# Fitting an antibody to a BlaI/MecI/CopY family regulator

A phenylalanine stood at the start of a helix, its aromatic ring flanked in sequence by a histidine and an asparagine. It belonged to our target, a bacterial transcriptional regulator of the BlaI/MecI/CopY family.

The target sequence: MKRLTAKEEEIMGWFWQKGPLFVKELLEYYEEPKPHFNTLSTIVRGLEEKSFLAHKNFGNSYQYYAVLTEKEYSNGTLKNVIAKYFNNSYLGVVSTLIKEEDISVDDLRKLIDDVEQGNRK

The starting antibody Fv: VH: QVHLQQSGAELLRPGTSVKMSCKASGYTFTSYGIGWTKQRPGHGLEWIGDITPGEGYINYNEKFKGKATLTADKSSSTAYMQFSSLTSEDSAIYYCARLRYDLTKPNGLDYWGQGTSVTVSS VL: DIILTQDELSNPVTSGESVSISCRSSKSLEILEDISVLNWFLQRPGQSPQLLIYLASRRASGVSDRFSGSGSGTDFTLEISRVKAEDVGVYYCQQLYTSPVTFGGGTKLEIK

Predicted structure:
């Protein structure tokens, strides 16, 4: 999965939140100074080339929509971080979060209990 | 052959209006935008605005809002710019240029008209 | 508004030499990795502007390979190799990143 820049992620966020958009509608969500229509259209077409967006024709205009869901993107990003910085060690990530006190051992126990309860259903 | 043919020179009095044209040929008019620039002697280039006839979007420089009006006629492949309430500061050469959106081809003002000279005299 | 600053060339250029023209932007023009929305134009005496370079480094159709653009973010350079008499004129950079679209003040190229 290709990595997105911060600007590309911002644009994908609007599509995930708002659904299908024309570029002129996407412009409405920007604060001043707005990107020029041509520049925003260039980025949106780039995201289509990367298979994050597709379009429908409406005469002389394209309406774009997300083909990669936010969940799919988030999962891929997490996997890339784990592969690159944790040597594919998912438990290494959990261990780091506990060591840094970002989650507690009690939180982990609750999670394990929740999973075990779901499995017994 | 992409070509932008602009209307002829104008000599006008202060307080009047002018409407200048930019006729496009050699390409699909609705697939590109048309941008307008002002050039006064010694002042370089100043963007007025652009129009995307296919998308129906018009983008103005705030400095020219209320002064300039951009329109397009798809049937004649012609873009227009009208200036109102002319003053001597409006004396300039005005260019139209084609605006492309595609990453794989020239992005920006790739073909320019010959310019329309506007002189406002008291 | 994004301000584009172009330096003047201090001396006329000798025909056949290379010259560099700079453009500095008050804000980053980068839209994607290594893609900045900075264009270069040449306006020869008595003529309309001609697009030379778009997206900082890409030559427009029909433009000599003597012209090359480089830079990203805020600092950009137009290189002209083997300068010819036909290269005389004013060179403008232009950003299409935000509205309003703005141009640099221009850099005049003269040959001695």
């Amino acid at each position: 999965m290709k990595r997105l820049t911060a600007k590309e992620e911002e644009i994908m966020g609007w599509f995930w939140q708002k659904g299908p958009l024309f570029v002129k509608e996407l412009l409405e969500y920007y604060e001043e100074p707005k990107p020029h229509f041509n520049t925003l259209s260039t980025i949106v077409r780039g995201l289509e080339e990367k298979s994050f967006l597709a379009h429908k024709n409406f005469g002389n205009s394209y309406q774009y929509y997300a083909v990669l869901t936010e969940k799919e993107y988030s999962n891929g990003t997490l996997k890339n971080v784990i592969a690159k910085y944790f040597n594919n060690s998912y438990l290494g990530v959990v261990s780091t979060l506990i060591k840094e006190e970002d989650i507690s051992v009690d939180d982990l126990r609750k999670l394990i209990d929740d999973v075990e309860q779901g499995n017994r259903k | 052959q992409v070509h932008l043919q602009q209307s002829g020179a104008e000599l006008l009095r202060p307080g009047t209006s002018v409407k200048m044209s930019c006729k496009a040929s050699g390409y699909t008019f609705t697939s590109y935008g048309i941008g307008w620039t002002k050039q006064r002697p010694g002042h370089g280039l100043e963007w007025i605005g652009d129009i995307t006839p296919g998308e129906g979007y018009i983008n103005y420089n705030e400095k020219f809002k209320g002064k300039a009006t951009l329109t397009a006629d798809k049937s004649s492949s012609t873009a227009y710019m009208q200036f109102s309430s002319l003053t001597s500061e409006d004396s300039a050469i005005y260019y139209c240029a084609r605006l492309r959106y595609d990453l794989t081809k020239p992005n920006g003002l790739d073909y320019w008209g010959q310019g329309t000279s506007v002189t406002v005299s008291s | 508004d994004i301000i584009l600053t172009q330096d003047e060339l201090s001396n006329p250029v000798t025909s056949g030499e290379s010259v560099s023209i700079s453009c500095r932007s008050s804000k980053s023009l980068e839209i994607l990795e290594d893609i900045s929305v900075l264009n270069w134009f040449l306006q020869r005496p008595g003529q309309s502007p001609q697009l030379l370079i778009y997206l900082a480094s890409r030559r427009a159709s029909g433009v000599s390979d003597r012209f090359s653009g480089s830079g990203s973010g805020t600092d950009f350079t137009l290189e002209i190799s083997r300068v010819k008499a036909e290269d005389v004129g004013v060179y403008y950079c232009q950003q299409l990143y935000t509205s309003p679209v703005t141009f640099g003040g221009g850099t005049k190229l003269e040959i001695k």

No experiment stood behind these structures or outcomes; all were computed predictions. A script made each candidate from the best design so far, the parent. Numbering ran sequentially along each chain, following no antibody scheme. I will call every antibody residue heavy or light, so all others are the target's.

## 1. Light Tyr97

We began with aspartate in place of light Tyr97, in CDR-L3. The tyrosine's contacts were unknown, since the starting antibody could not be placed reliably on the target. When you put this aspartate into the binder, predicted affinity rose, and the candidate became the parent.

Light Asp97 formed a salt bridge with target Lys7 and a backbone-to-backbone hydrogen bond with His36. The opposite charges may have helped the antibody settle into position.

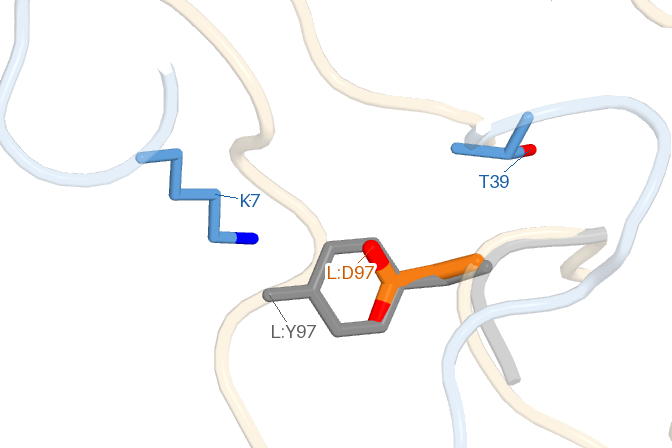
Aspartate (orange) in place of light Tyr97 (gray), with target Lys7 and Thr39 (blue). These views use one predicted model apiece and draw its polar contacts as dashes; only those that persist from model to model count as bonds in the text.

## 2. Heavy Glu55

Next came asparagine in place of heavy Glu55, in CDR-H2. The glutamate lay against target Phe37 and Ser61, its backbone hydrogen-bonded to Lys24. If asparagine was introduced, binding was predicted to weaken sharply, so the parent stayed.

The model no longer found a dependable binding arrangement. Perhaps the shorter, neutral side chain lacked the reach or the charge needed near that lysine.

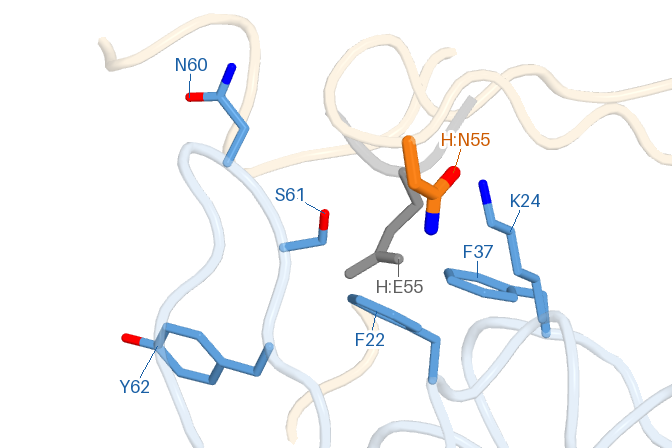
Asparagine in place of heavy Glu55, overlaid on the parent's pose, with target Lys24, Phe37 and Ser61.

## 3. Heavy Arg100

In CDR-H3, the script put proline in place of heavy Arg100, which only grazed target Asn38. With proline, modelled binding improved, and the replacement was carried forward.

The backbone at this position now hydrogen-bonded to Asn38, and heavy Asp102 settled against Arg45, although heavy Asn107 and light Leu96 lost contacts with Asn38. Proline restricts backbone rotation, so it plausibly held the loop in a shape that suited the target helix.

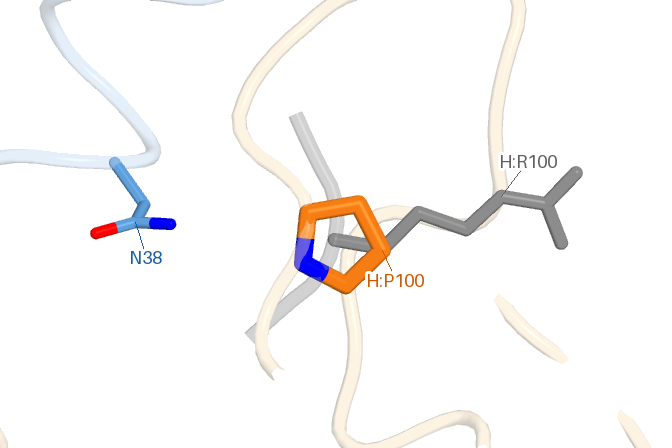
Proline in place of heavy Arg100, with target Asn38.

## 4. Heavy Glu55

Asparagine in place of heavy Glu55 returned on the new parent, where the glutamate had its earlier contacts plus a hydrogen bond to target Ser61. If you made this replacement, predicted binding went far down. The glutamate stayed.

Asparagine scarcely reached Phe37, while heavy Thr52 came away from that ring and heavy Thr30 from Asn60. The glutamate apparently steadied this whole patch.

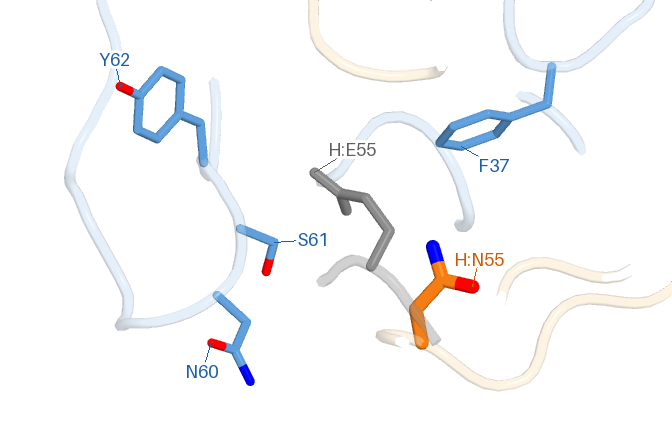
Asparagine in place of heavy Glu55, with target Phe37, Asn60, Ser61 and Tyr62.

## 5. Heavy Tyr101 and light Ser99

This candidate combined glutamate in place of heavy Tyr101 with asparagine in place of light Ser99. The tyrosine rested on target Asn38, Ser41 and Arg45; the serine shared a backbone hydrogen bond with Lys34. When you put both in, computed affinity rose, giving a new parent.

Heavy Glu101 made a salt bridge with Arg45 and hydrogen-bonded to Ser41 through its backbone. Light Asn99 kept the Lys34 bond and added contact with His36. Either could have helped, and neither was tested alone.

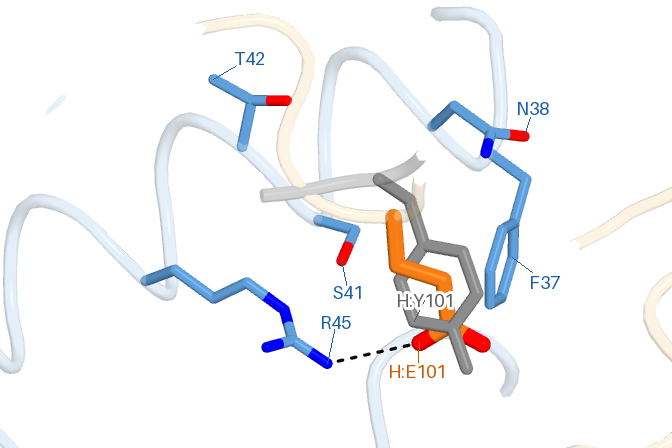
Glutamate in place of heavy Tyr101, with target Asn38, Ser41 and Arg45.

## 6. Heavy Pro100

Then came tyrosine in place of heavy Pro100, whose backbone bonded to target Asn38. If tyrosine was introduced, binding was expected to weaken greatly, and the proline was kept.

That bond survived, but heavy Asp102 left Arg45, heavy Leu103 left Asn38, and heavy Glu101 traded its backbone bond to Ser41 for a side-chain one. This suggested that proline had been positioning its neighbours.

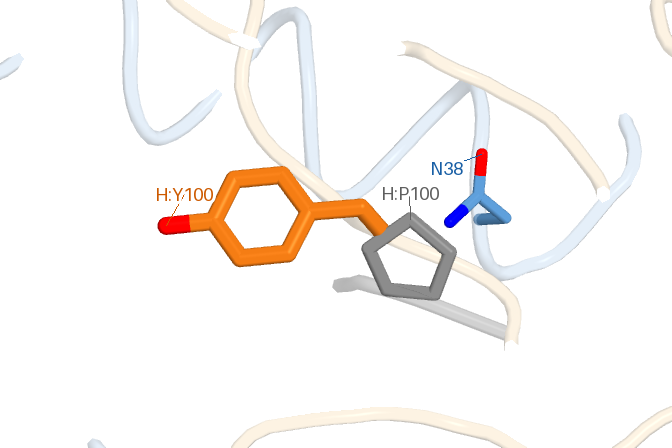
Tyrosine in place of heavy Pro100, with target Asn38.

## 7. Light Leu96

Here we had methionine in place of light Leu96, which leaned on target His36 and bonded through its backbone to Thr39. With methionine, predicted binding held about steady, leaving the parent unchanged.

Both contacts remained. One hydrophobic side chain seemed to serve about as well as the other.

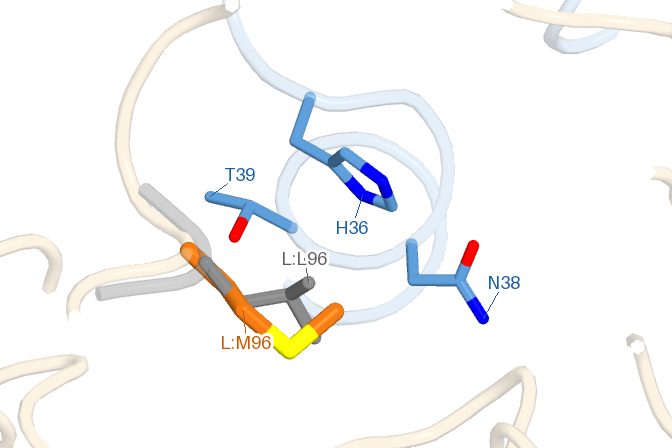
Methionine in place of light Leu96, with target His36, Asn38 and Thr39.

## 8. Heavy Asp102

Consider alanine in place of heavy Asp102. The aspartate lay against target Arg45, close to the like charge of Glu49. If you made this replacement, modelled binding went down steeply, and the candidate was dropped.

Alanine merely brushed Thr42. Heavy Leu99 gained contact with Asn38, but heavy Leu103 lost it, heavy Glu101 lost its Ser41 bond, and heavy Lys105 lost its salt bridge with Glu49. Disturbing the loop probably outweighed any relief from repulsion.

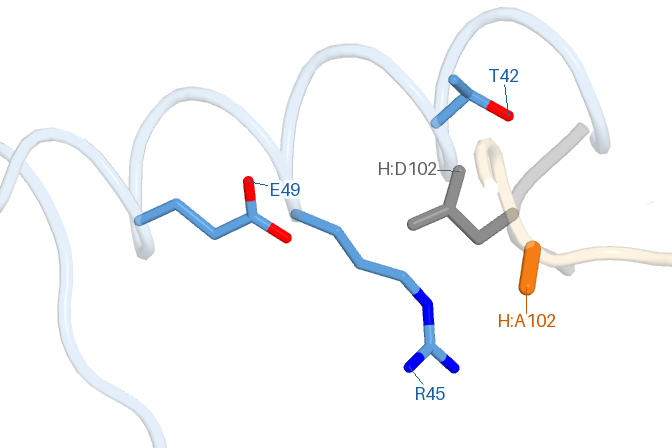
Alanine in place of heavy Asp102, with target Thr42, Arg45 and Glu49.

## 9. Heavy Thr52

Back in CDR-H2, aspartate went in place of heavy Thr52, which touched target Phe37. When you put it in, predicted affinity roughly held, and the parent remained.

Aspartate also lay against the ring, and heavy Glu55 gained a hydrogen bond to the backbone of Tyr62. Why that bond brought no clear benefit was not evident from the contacts.

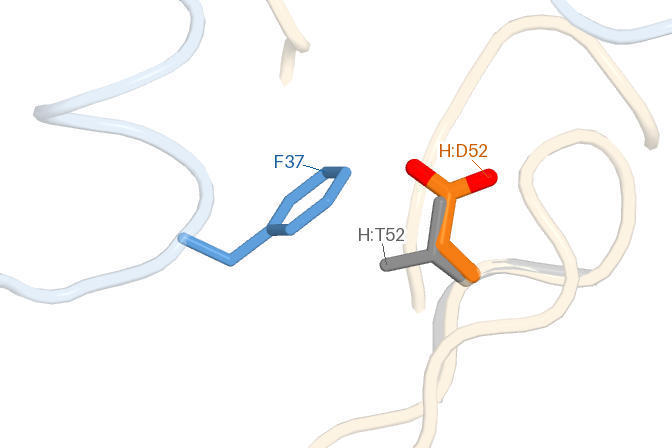
Aspartate in place of heavy Thr52, with target Phe37.

## 10. Light Asp97

Lysine in place of light Asp97 reversed a charge. In this parent, the aspartate retained its backbone bond with target His36 but no longer showed the Lys7 salt bridge. If lysine was introduced, binding was predicted to stay about the same, so aspartate remained.

Lysine kept the backbone bond despite sitting near the positive Lys7. By this stage, charge here apparently mattered little.

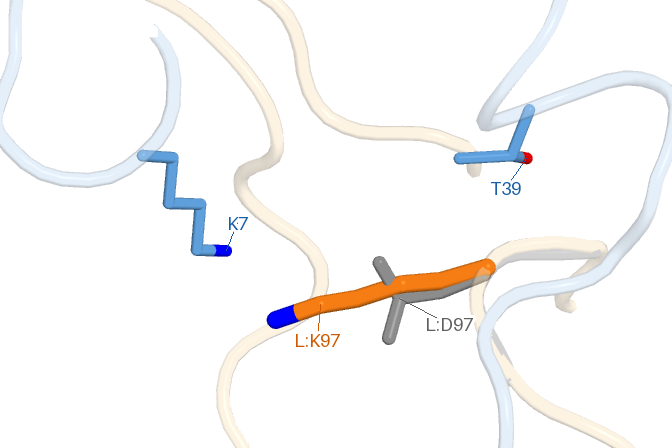
Lysine in place of light Asp97, with target Lys7 and Thr39.

## 11. Heavy Gly54 and Leu99

This candidate carried histidine in place of heavy Gly54 and isoleucine in place of heavy Leu99. The glycine skimmed target Asn60 and Ser61, and the leucine skimmed His36 and Asn38. With both replacements, computed binding held essentially steady, and neither was kept.

Histidine now rested on Asn60 and isoleucine on Asn38. The closer contacts may have been worth little, or the two effects may have cancelled.

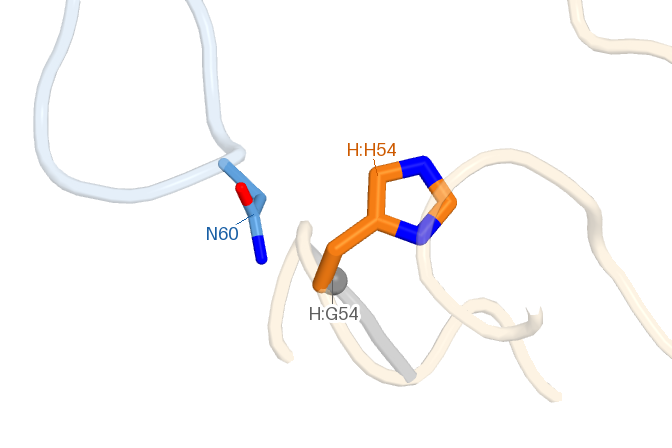
Histidine in place of heavy Gly54, with target Asn60.

## 12. Heavy Asp102

Next was arginine in place of heavy Asp102, the aspartate against target Arg45 and near Glu49. If you made this replacement, predicted binding went down, and the parent stood.

Arginine reached Phe37 and bonded through its backbone to Arg45, while light Ile31 gained contact with Thr42. However, heavy Glu101 lost its Ser41 bond, heavy Leu103 its packing against Thr42, and heavy Lys105 its Glu49 bridge. Like alanine, arginine seemed to rearrange the loop.

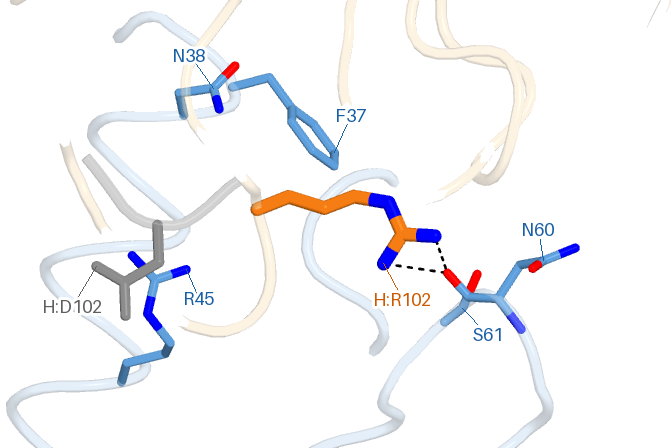
Arginine in place of heavy Asp102, with the parent overlaid and target Phe37, Asn38 and Arg45 shown.

## 13. Heavy Gly56 and Leu103

Arginine then went in place of both heavy Gly56 and heavy Leu103. The glycine hardly met target Lys24; the leucine nestled against Asn38, Thr39 and Thr42, its backbone bonded to Thr42. When you put both arginines in, modelled affinity fell sharply, and they were discarded.

Heavy Arg56 found no lasting partner. Heavy Arg103 lay elsewhere, against Asn60, Ser61 and Tyr62, and bonded to the backbone of Gly59. Heavy Tyr57 left Lys24, and heavy Glu101 exchanged its salt bridge and Ser41 bond for a backbone bond to Arg45. Losing the leucine's fit was a plausible cause, though the pairing left that unresolved.

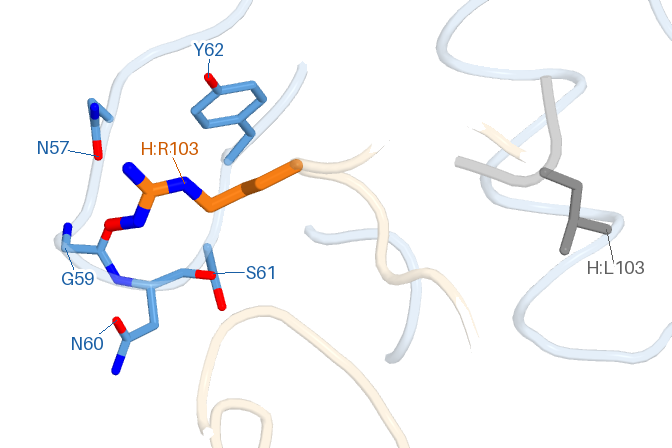
Arginine in place of heavy Leu103, with the parent overlaid and target Gly59, Asn60, Ser61 and Tyr62 shown.

## 14. Heavy Leu103

Proline in place of heavy Leu103 changed only the residue lying on target Asn38, Thr39 and Thr42. If proline was introduced here, binding was predicted to weaken severely, so leucine stayed.

Proline touched Arg45 instead. Heavy Asp102 lost that contact, heavy Glu101 lost its Ser41 bond, and heavy Tyr57 left Lys24. Proline has neither leucine's reach nor a backbone amide hydrogen, and either lack could have spoiled the fit.

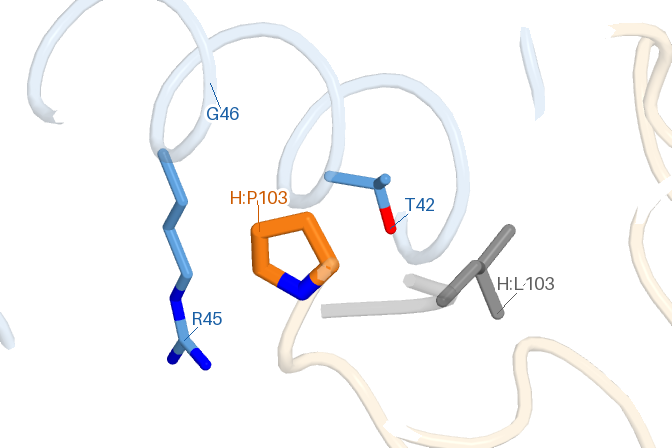
Proline in place of heavy Leu103, with the parent overlaid and target Thr42, Arg45 and Gly46 shown.

## 15. Heavy Pro100

Glutamate in place of heavy Pro100 revisited the position whose backbone bonded to target Asn38. With glutamate, computed binding weakened greatly, and the parent was retained.

The bond again survived, and heavy Leu99 gained contact with Asn38, but heavy Thr30 let go of Asn60 and heavy Tyr57 of Lys24. As with tyrosine, the losses lay elsewhere, hinting that proline's contribution was shape.

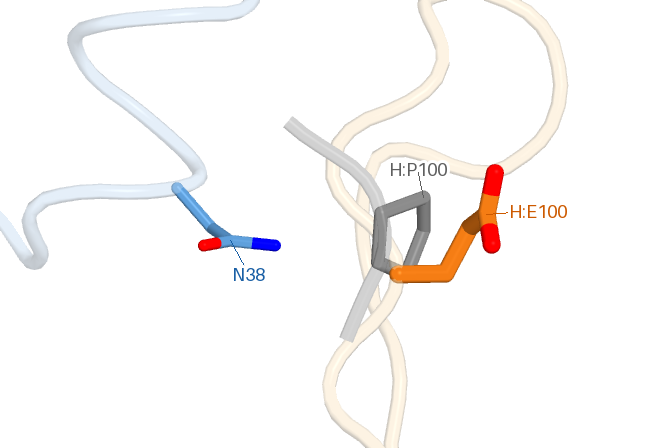
Glutamate in place of heavy Pro100, with target Asn38.

## What the target wanted

The best design overall was the fifth candidate: VH: QVHLQQSGAELLRPGTSVKMSCKASGYTFTSYGIGWTKQRPGHGLEWIGDITPGEGYINYNEKFKGKATLTADKSSSTAYMQFSSLTSEDSAIYYCARLPEDLTKPNGLDYWGQGTSVTVSS VL: DIILTQDELSNPVTSGESVSISCRSSKSLEILEDISVLNWFLQRPGQSPQLLIYLASRRASGVSDRFSGSGSGTDFTLEISRVKAEDVGVYYCQQLDTNPVTFGGGTKLEIK

It carried four replacements: light Asp97, light Asn99, heavy Pro100 and heavy Glu101. It was predicted to bind far better than the start, with moderate confidence in the modelled interface.

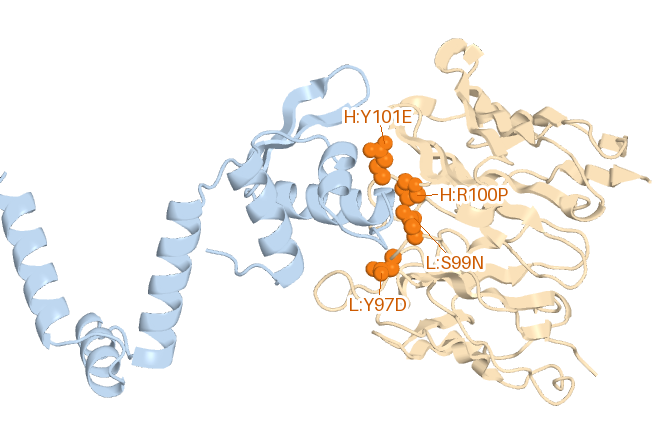
The final complex, with the target pale blue, the binder pale orange and side chains that differ from the start as orange spheres.

Above all, the predictions favored a CDR-H3 shaped to the target helix from Asn38 to Arg45. That meant rigid proline at heavy 100, short acidic aspartate at heavy 102 and hydrophobic leucine at heavy 103. Heavy Glu101 and heavy Lys105 supplied opposite charges for Arg45 and Glu49, though neither contribution was isolated. Around Phe37 and Lys24, they favored glutamate over asparagine at heavy 55, alongside the aromatic heavy Tyr57.

The light chain met Lys34, His36 and Thr39 through backbone bonds and packing, and it appeared more tolerant. Leucine or methionine served at light 96, and aspartate or lysine at light 97.

What the predictions argued against was disturbing heavy positions 55, 100, 102 and 103 once they held those preferred residues, even to remove an apparent charge repulsion. Each such candidate cost contacts beyond the position replaced.